Nanobody variants against a DUF2624 domain-containing protein from Bacillaceae

Target sequence: MKQVAQQFVMQKLKQLTVHDLMSYSKQYTIPISKSEAELIVKALRKNKENPFEPNGRKRMLTKLAAITSKDTARSVNRLLMELAKEHGVAHWLK

Starting nanobody sequence: EVQLVESGGGLVQPGGSLRLSCAASGFNFSFFYMSWVRQAPGKGLEWIGRINYDGNTKYNPSLKSLVTISRDNSKNTLYLQMNSLRAEDTATYYCARAFFPSGSDNVGDLLYWGQGTTVTVSS

Predicted starting complex, target first:
């Protein structure tokens, strides 16, 4: 059940749009510019790492930081944590 | 705590009109596409349409002439206006939203649902 639910969310992350990211930036007060959001969307569509596995998440964020910046990677990590809280699955990110 | 609560259902005669409401809370309503879906007794789910955050709509072509979706972002409320109702429009009507703010025309992508409001069209 958990692995099936995580695979569902991983597929949904590939469908995330720039509008979604800008909405969440405002909602959670996480600093993401439109140009950063464009890069984040591209990275998520190419991502093969499992963000719910700690080493996979680290690799994903490291690759994102290389394309954008360390600050952008921190913003994405913070967004991931806020979305997990909103959907009641914060424990997936331990 | 996403909550969606439909209201405005009831008994209406054929040819009549009805406006349904959906009160939304627990999320930033103004950023989300919102959808209406219905389920006739003993039937599957039928997508009615959706409205994006700036008011643009898309409808199921078979229902397009019967329905109008609108929203009032200041009241966090979604509306479904139905006209020229027929017996086959008898159903439970649901409002729903997807996982992310940008929505989907696919009922399978809708994650949060209200409990529904029942419309009965009977002569």
């Amino acid at each position: 059940m958990k692995q099936v639910a995580q695979q569902f969310v991983m597929q949904k992350l590939k469908q995330l749009t720039v509008h979604d990211l800008m909405s969440y930036s405002k909602q959670y007060t996480i600093p993401i510019s439109k140009s950063e959001a464009e890069l984040i969307v591209k990275a998520l569509r190419k991502n093969k790492e499992n963000p719910f596995e700690p080493n996979g998440r680290k690799r994903m964020l490291t690759k994102l930081a290389a394309i954008t910046s360390k600050d952008t990677a921190r913003s994405v990590n913070r967004l991931l944590m806020e979305l997990a809280k909103e959907h009641g699955v914060a424990h997936w990110l331990k | 705590e996403v909550q969606l609560v439909e209201s405005g259902g009831g008994l209406v005669q054929p040819g009549g009109s009805l406006r349904l409401s959906c009160a939304a809370s627990g999320f930033n309503f103004s950023f989300f596409y919102m959808s209406w879906v219905r389920q006739a007794p003993g039937k599957g789910l039928e997508w009615i349409g959706r409205i994006n955050y700036d008011g643009n709509t898309k409808y199921n072509p078979s229902l397009k002439s019967l329905v109008t979706i609108s929203r009032d972002n200041s009241k966090n409320t979604l509306y479904l206006q139905m006209n020229s109702l027929r017996a086959e429009d008898t159903a439970t009507y649901y409002c729903a939203r997807a996982f992310f703010p940008s929505g989907s025309d696919n009922v399978g992508d809708l994650l949060y649902w209200g409990q529904g409001t029942t419309v009965t069209v009977s002569s």

The site is mostly helical, comprising target residues between Phe8 and Tyr28 and from Glu86 to Gly88. The starting binder meets it mainly through CDR3, with further contacts from CDR1 and CDR2. Numbering is sequential along each chain. All structures and binding effects are computed predictions, not measurements. Each variant is built on the best design so far, called the parent sequence.

(1) Versus the parent sequence, S102T/Y112S is predicted to bind worse. Binder Ser102 hydrogen-bonds to target Asp20, while binder Tyr112 rests against target His87 and hydrogen-bonds to it. The variant has no reliable pose, and either threonine's extra methyl or the missing ring could be responsible.

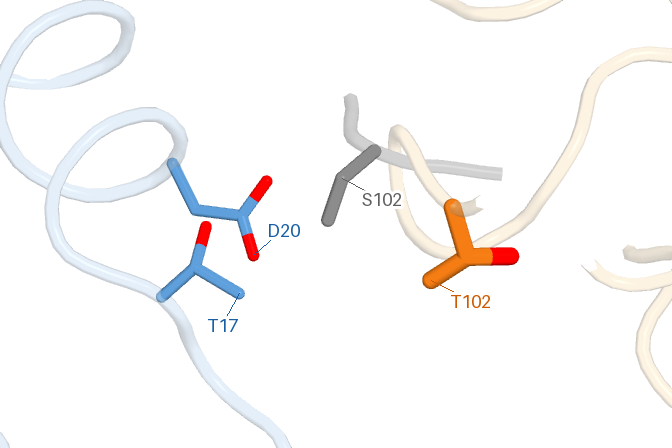
S102T overlaid on the parent pose, with the old side chain gray, the new one orange, and target Thr17 and Asp20 blue. Each close-up shows one of several predicted models, with close polar atoms joined by dashes; the text counts only contacts that most of the models share.

(2) If F99Y/Y112V is tested, it is expected to come out behind the parent sequence. Both original rings lie against target His87. No dependable pose emerges, but adding a hydroxyl to one ring and removing the other plausibly disturbs this shared packing.

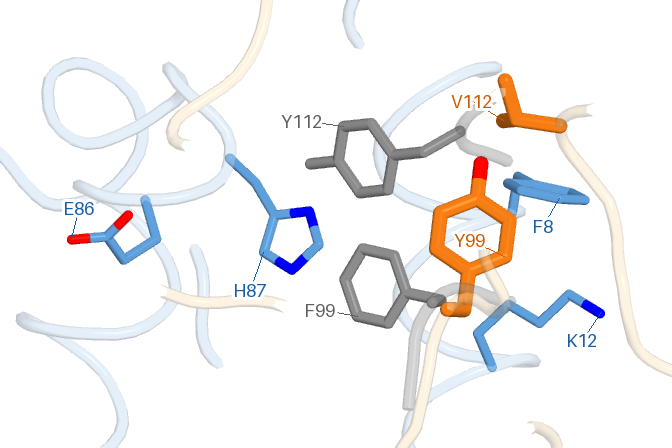
F99Y/Y112V with target Phe8, Lys12, Glu86 and His87.

(3) In simulations of the complex, N28T is predicted to bind less favorably than the parent sequence. Binder Asn28 sits against target Gln27. Threonine's placement is uncertain, though its branched side chain may suit that glutamine less well than an amide does.

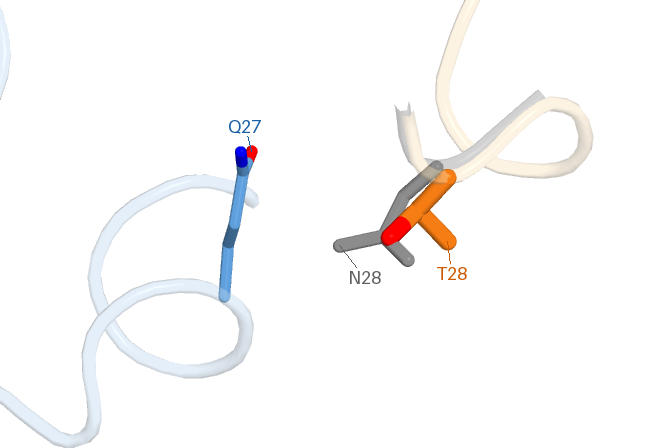
N28T overlaid on the parent pose, beside target Gln27.

(4) By the model's reckoning, N28L/Y53Q is a weaker binder than the parent sequence. It replaces the amide beside target Gln27 with a hydrocarbon and removes the CDR2 ring lying on target His19. The new contacts are unresolved, and the two effects cannot be separated.

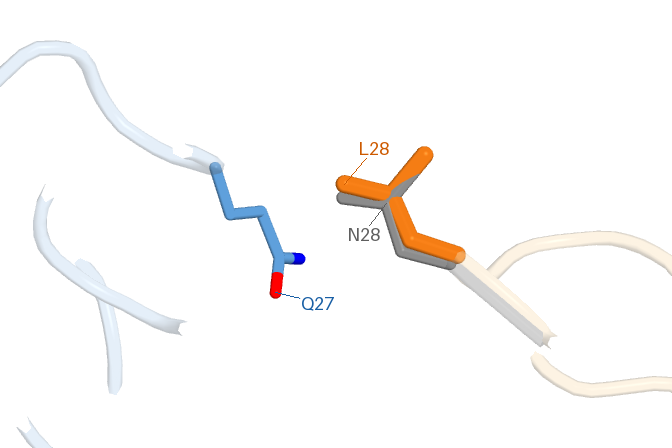
N28L overlaid on the parent pose, beside target Gln27.

(5) The L111Y variant shows better predicted binding. In CDR3, Leu111 only grazes target His87, whereas tyrosine packs against target Phe8, suggesting a useful aromatic pairing. Binder Asn28 also gains a hydrogen bond to target Gln27. Target Lys12 gains contact with binder Phe99 and loses its salt bridge to binder Asp109. L111Y is carried forward.

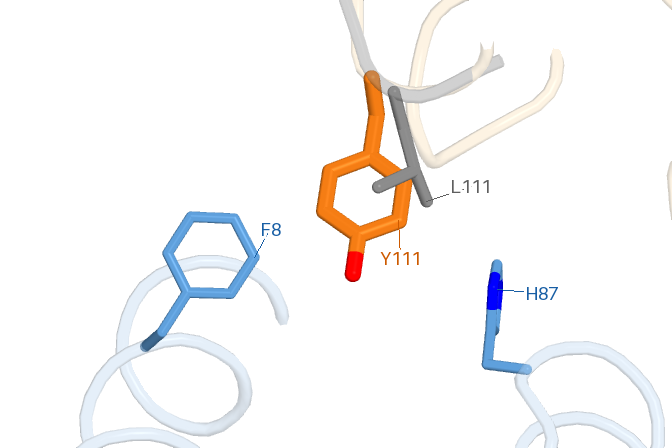
L111Y with target Phe8 and His87.

(6) Versus the new parent sequence, F99L/D109E is predicted to bind far worse. Binder Phe99 touches target Phe8, Lys12 and His87, while binder Asp109 now lacks a steady partner. Losing the ring that spans these residues is the likelier cause, although the variant cannot be placed reliably.

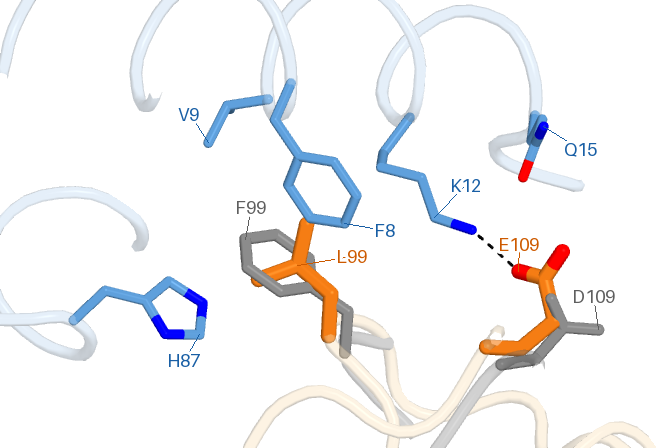
F99L/D109E with target Phe8, Val9, Lys12, Gln15 and His87.

(7) If F32M/D109N is tested, it is expected to fall far behind the parent sequence. Binder Met32, like the phenylalanine before it, only brushes target Gln27 and Glu86, and binder Asn109 skims target Lys12 and Gln15. Binder Tyr33 gains a hydrogen bond to target His19, but binder Asn28 loses its bond to target Gln27 and binder Pro101 leaves target Ser23. The cost may therefore be indirect, through loop shape.

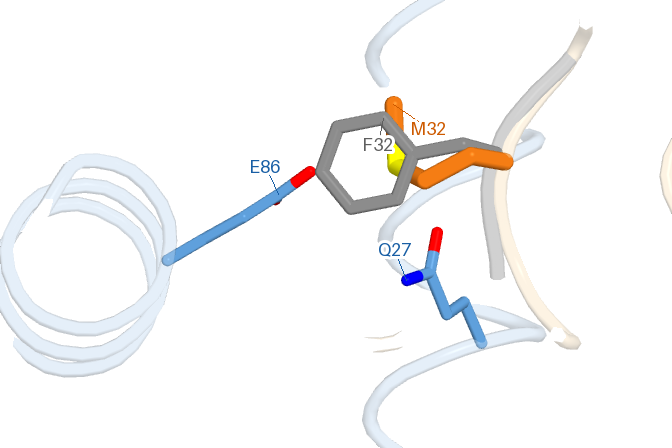
F32M near target Gln27 and Glu86, with the parent overlaid on the new pose.

(8) In simulations, F100Y/D109E is predicted to bind far less favorably than the parent sequence. Binder Phe100 nestles among target Lys12, Leu13, Leu16, Asp20 and Tyr24. A hydroxyl may be hard to bury beside the leucines, but the pose is uncertain and D109E could also contribute.

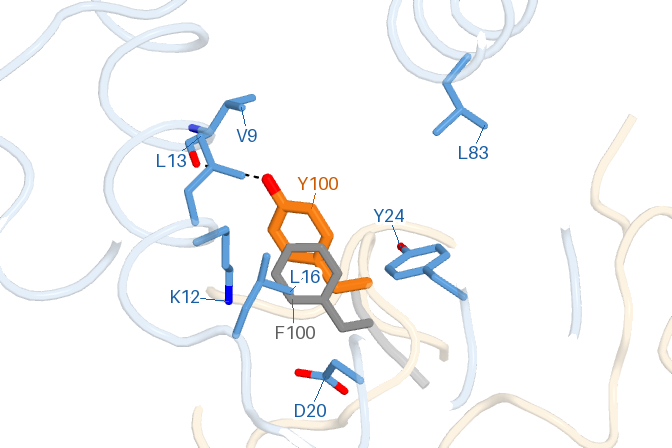
F100Y among target residues including Lys12, Leu13, Leu16, Asp20 and Tyr24.

(9) By the model's reckoning, P101Q/Y111E is a weaker binder than the parent sequence. Binder Pro101 fits against target Asp20, Ser23 and Tyr24. Glutamine keeps only the Tyr24 packing, adding hydrogen bonds to target Tyr24 and Gln27, while binder Glu111 trades target Phe8 for a salt bridge with target Lys12. The pose shifts, bringing CDR1 against target Glu86 and His87 and parting binder Asn28 from target Gln27. The new polar contacts apparently do not repay the lost fit.

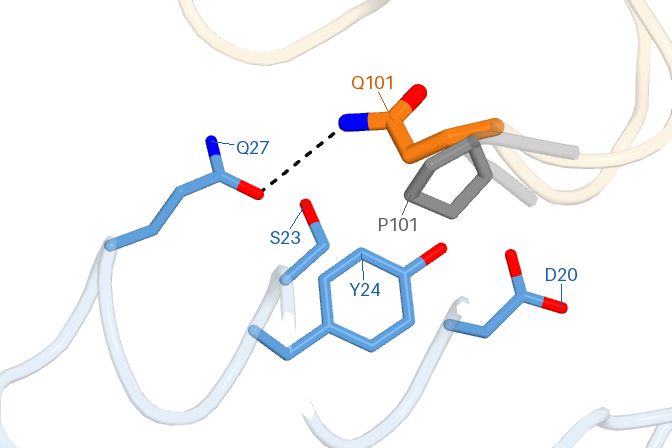
P101Q with target Asp20, Ser23, Tyr24 and Gln27.

(10) The Y112R variant shows much poorer predicted binding. Tyrosine offers target His87 both a ring and a hydrogen bond, and arginine yields no trustworthy pose. This single change suggests that a flexible positive side chain cannot substitute, even with target Glu86 nearby.

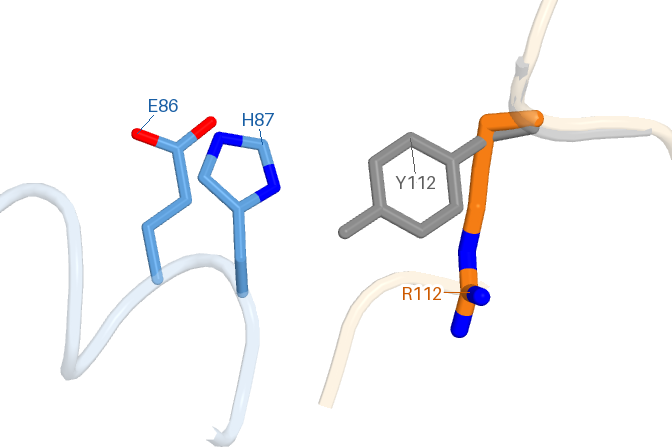
Y112R overlaid on the parent pose, beside target Glu86 and His87.

(11) Versus the parent sequence, Y33V/S102T is predicted to bind far worse. Binder Tyr33 hardly reaches target His19, whereas binder Ser102 hydrogen-bonds to target Thr17 and Asp20. Threonine may crowd that polar arrangement, consistent with variant 1, though neither variant isolates it or gives a clear pose.

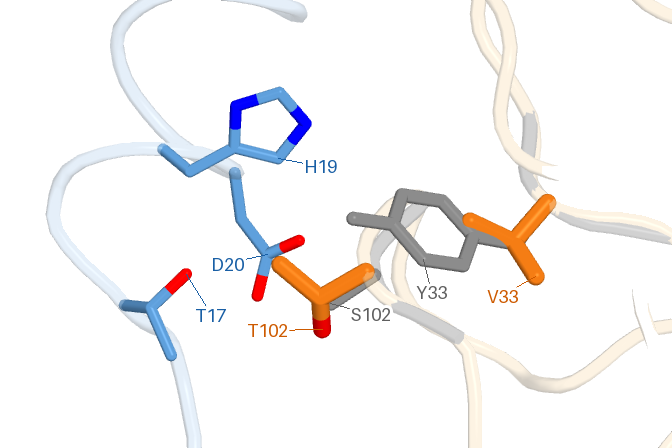
Y33V/S102T overlaid on the parent pose, with target Thr17, His19 and Asp20.

(12) If F32H/P101Q is tested, it is expected to finish far behind the parent sequence. Binder Phe32 lightly touches target Tyr24, Gln27 and Glu86, while binder Pro101 lies against the target helix. The new geometry is unresolved, but losing proline may loosen CDR3, and the more polar histidine may unsettle CDR1.

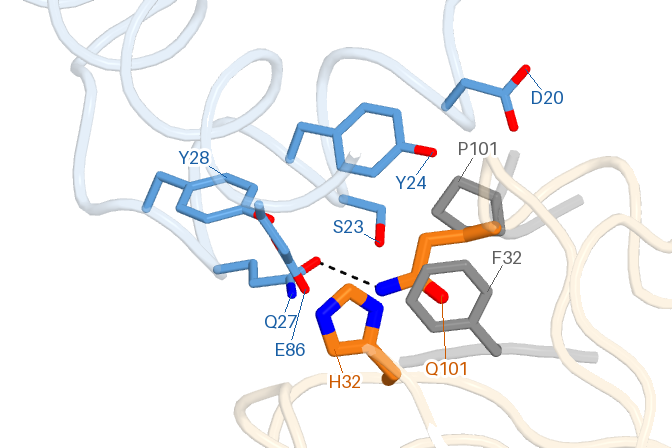
F32H/P101Q with target Asp20, Ser23, Tyr24, Gln27, Tyr28 and Glu86.

(13) In simulations, F100A/S102Y is predicted to bind far less favorably than the parent sequence. No convincing pose is found. Alanine is probably too small to fill the space beside target Leu13 and Leu16, and tyrosine too large to reproduce serine's bonds to target Asp20.

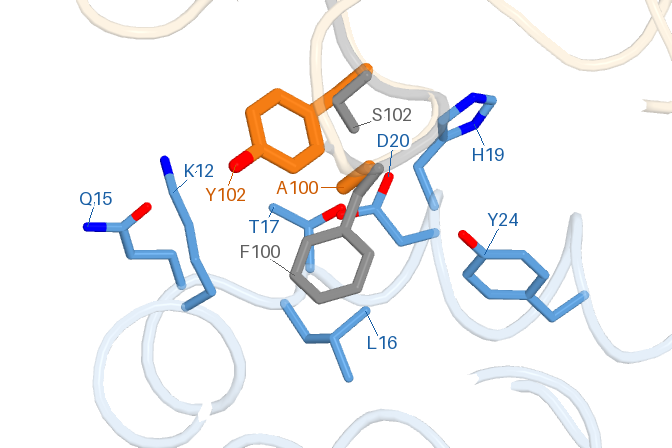
F100A/S102Y overlaid on the parent pose, with target residues including Leu16, Thr17, Asp20 and Tyr24.

(14) By the model's reckoning, Y33T/N56D is a stronger binder than the parent sequence. Threonine in CDR1 gives up tyrosine's faint contact with target His19, and position 56 in CDR2 has no steady target partner before or after. The contacts do not explain the gain, and neither change can be credited alone. Both are carried forward.

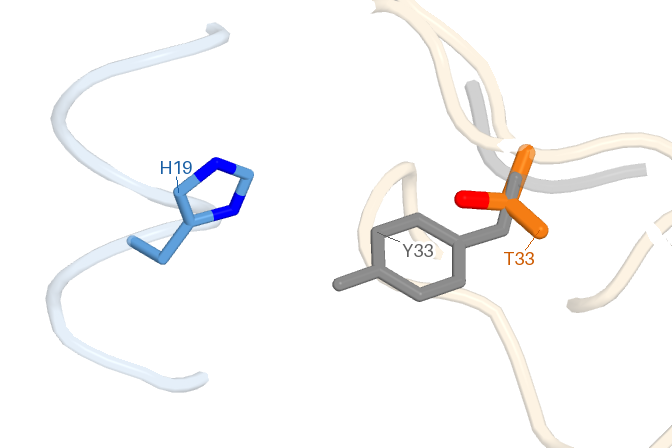
Y33T near target His19.

(15) The N28V variant shows much poorer predicted binding than the new parent sequence. Valine lacks asparagine's amide and loses both the hydrogen bond and the packing with target Gln27. Binder Tyr53 and Ser102 lose the hydrogen bonds they make to target His19 in the parent, and binder Tyr111 leaves target Phe8. New contacts from binder Phe31 and a restored salt bridge from binder Asp109 to target Lys12 evidently do not compensate.

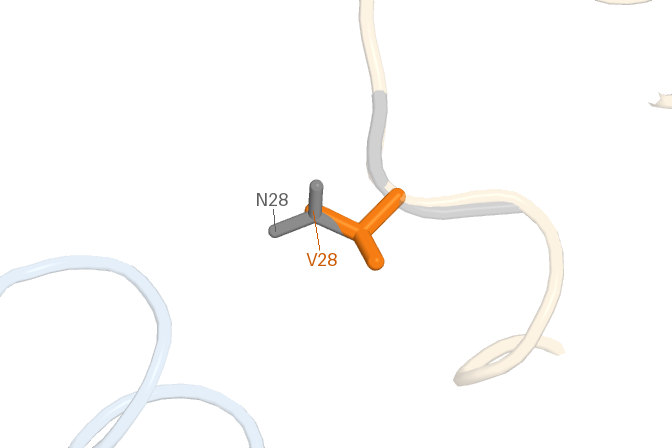
N28V with the parent overlaid on the new pose and no target residue close enough to draw.

(16) Versus the parent sequence, F100A/Y111K is predicted to bind far worse. It removes the rings that meet target Leu13, Leu16 and Tyr24 in one place and target Phe8 in another. Lost hydrophobic packing is a plausible cause, although the variant's placement is uncertain.

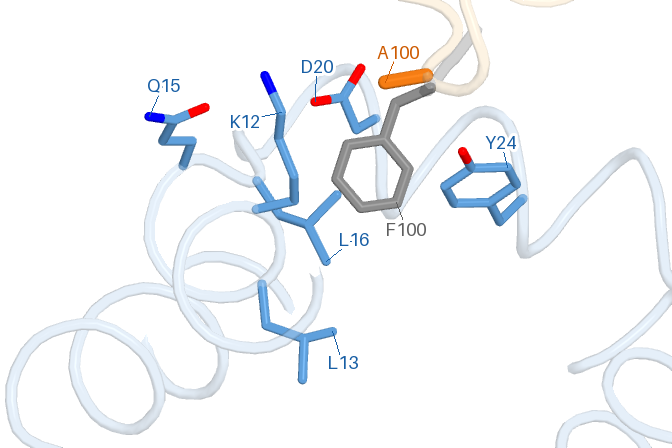
F100A with target Lys12, Leu13, Gln15, Leu16, Asp20 and Tyr24.

(17) If N28T/Y111F is tested, it is expected to come out far behind the parent sequence. Binder Thr28 and Phe111 keep only glancing contact with target Gln27 and Phe8, respectively. The hydrogen bonds to target His19 disappear, and target Lys12 exchanges packing with binder Phe99 for the salt bridge to binder Asp109. Variant 3 implicates N28T, so the value of the tyrosine hydroxyl remains open.

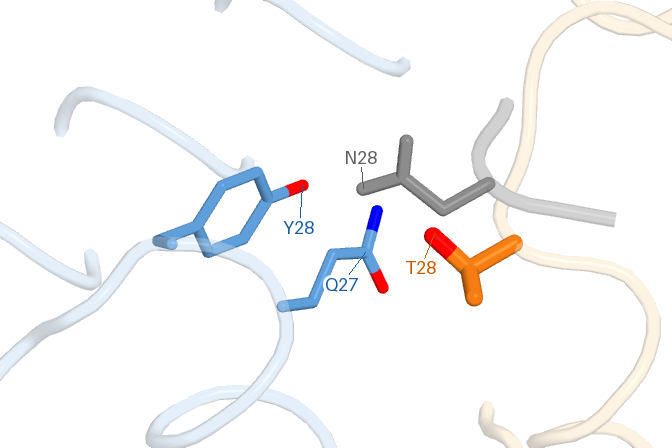
N28T with target Gln27 and Tyr28.

(18) In simulations, G26Y is predicted to bind about as favorably as the parent sequence. Neither residue at this CDR1 position makes lasting contact with the target, which may explain why the added bulk is tolerated. The change is not kept.

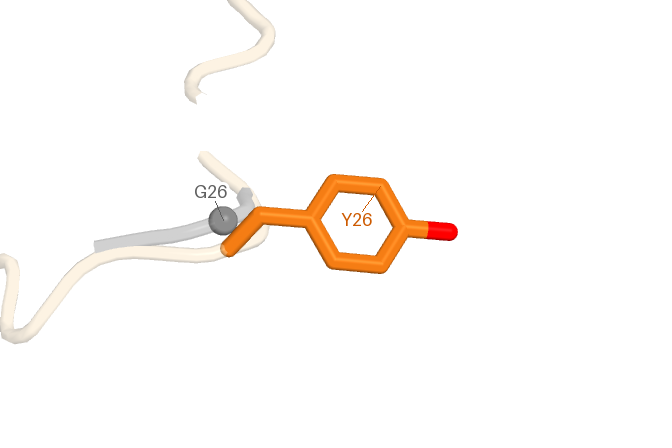
G26Y, with no target residue close enough to draw.

The best design overall is variant 14, carrying Y33T/N56D/L111Y. It is predicted to bind far better than the start, with moderate confidence in the modelled interface.

Final sequence: EVQLVESGGGLVQPGGSLRLSCAASGFNFSFFTMSWVRQAPGKGLEWIGRINYDGDTKYNPSLKSLVTISRDNSKNTLYLQMNSLRAEDTATYYCARAFFPSGSDNVGDLYYWGQGTTVTVSS

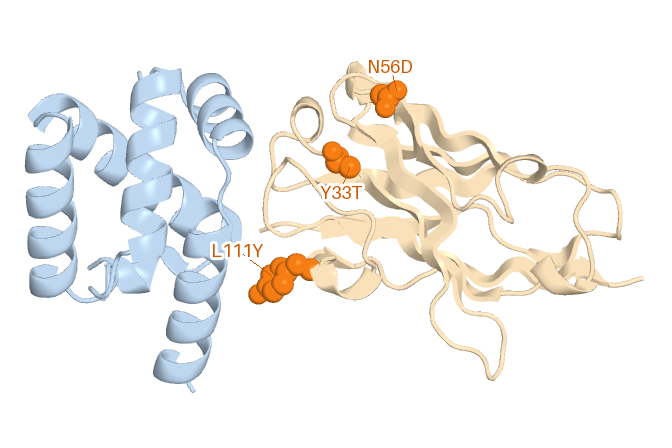
The final complex, with the target pale blue, the binder pale orange and the Y33T/N56D/L111Y side chains as orange spheres.

The predictions favor an aromatic CDR3 against this target. Binder Phe100 sits among target Leu13, Leu16 and Tyr24, and binder Phe99 spans target Phe8, Lys12 and His87. Binder Tyr111 and Tyr112 cover target Phe8 and His87, respectively. Compact Pro101 and small, polar Ser102 in the same loop appear to suit the surface around target Asp20, although the evidence for positions 99 to 102 comes only from paired changes.

Around this core, the predictions favor asparagine at binder position 28, facing target Gln27, and binder Thr33 and Asp56 as a pair. The final model also places binder Phe31 on target Lys26 and Gln27, binder Tyr53 on target His19, and binder Arg97 in a salt bridge with target Glu86. The predictions argue against removing the CDR3 rings, enlarging binder Ser102, putting branched side chains at binder position 28, or giving up aromatic packing for a salt bridge to target Lys12.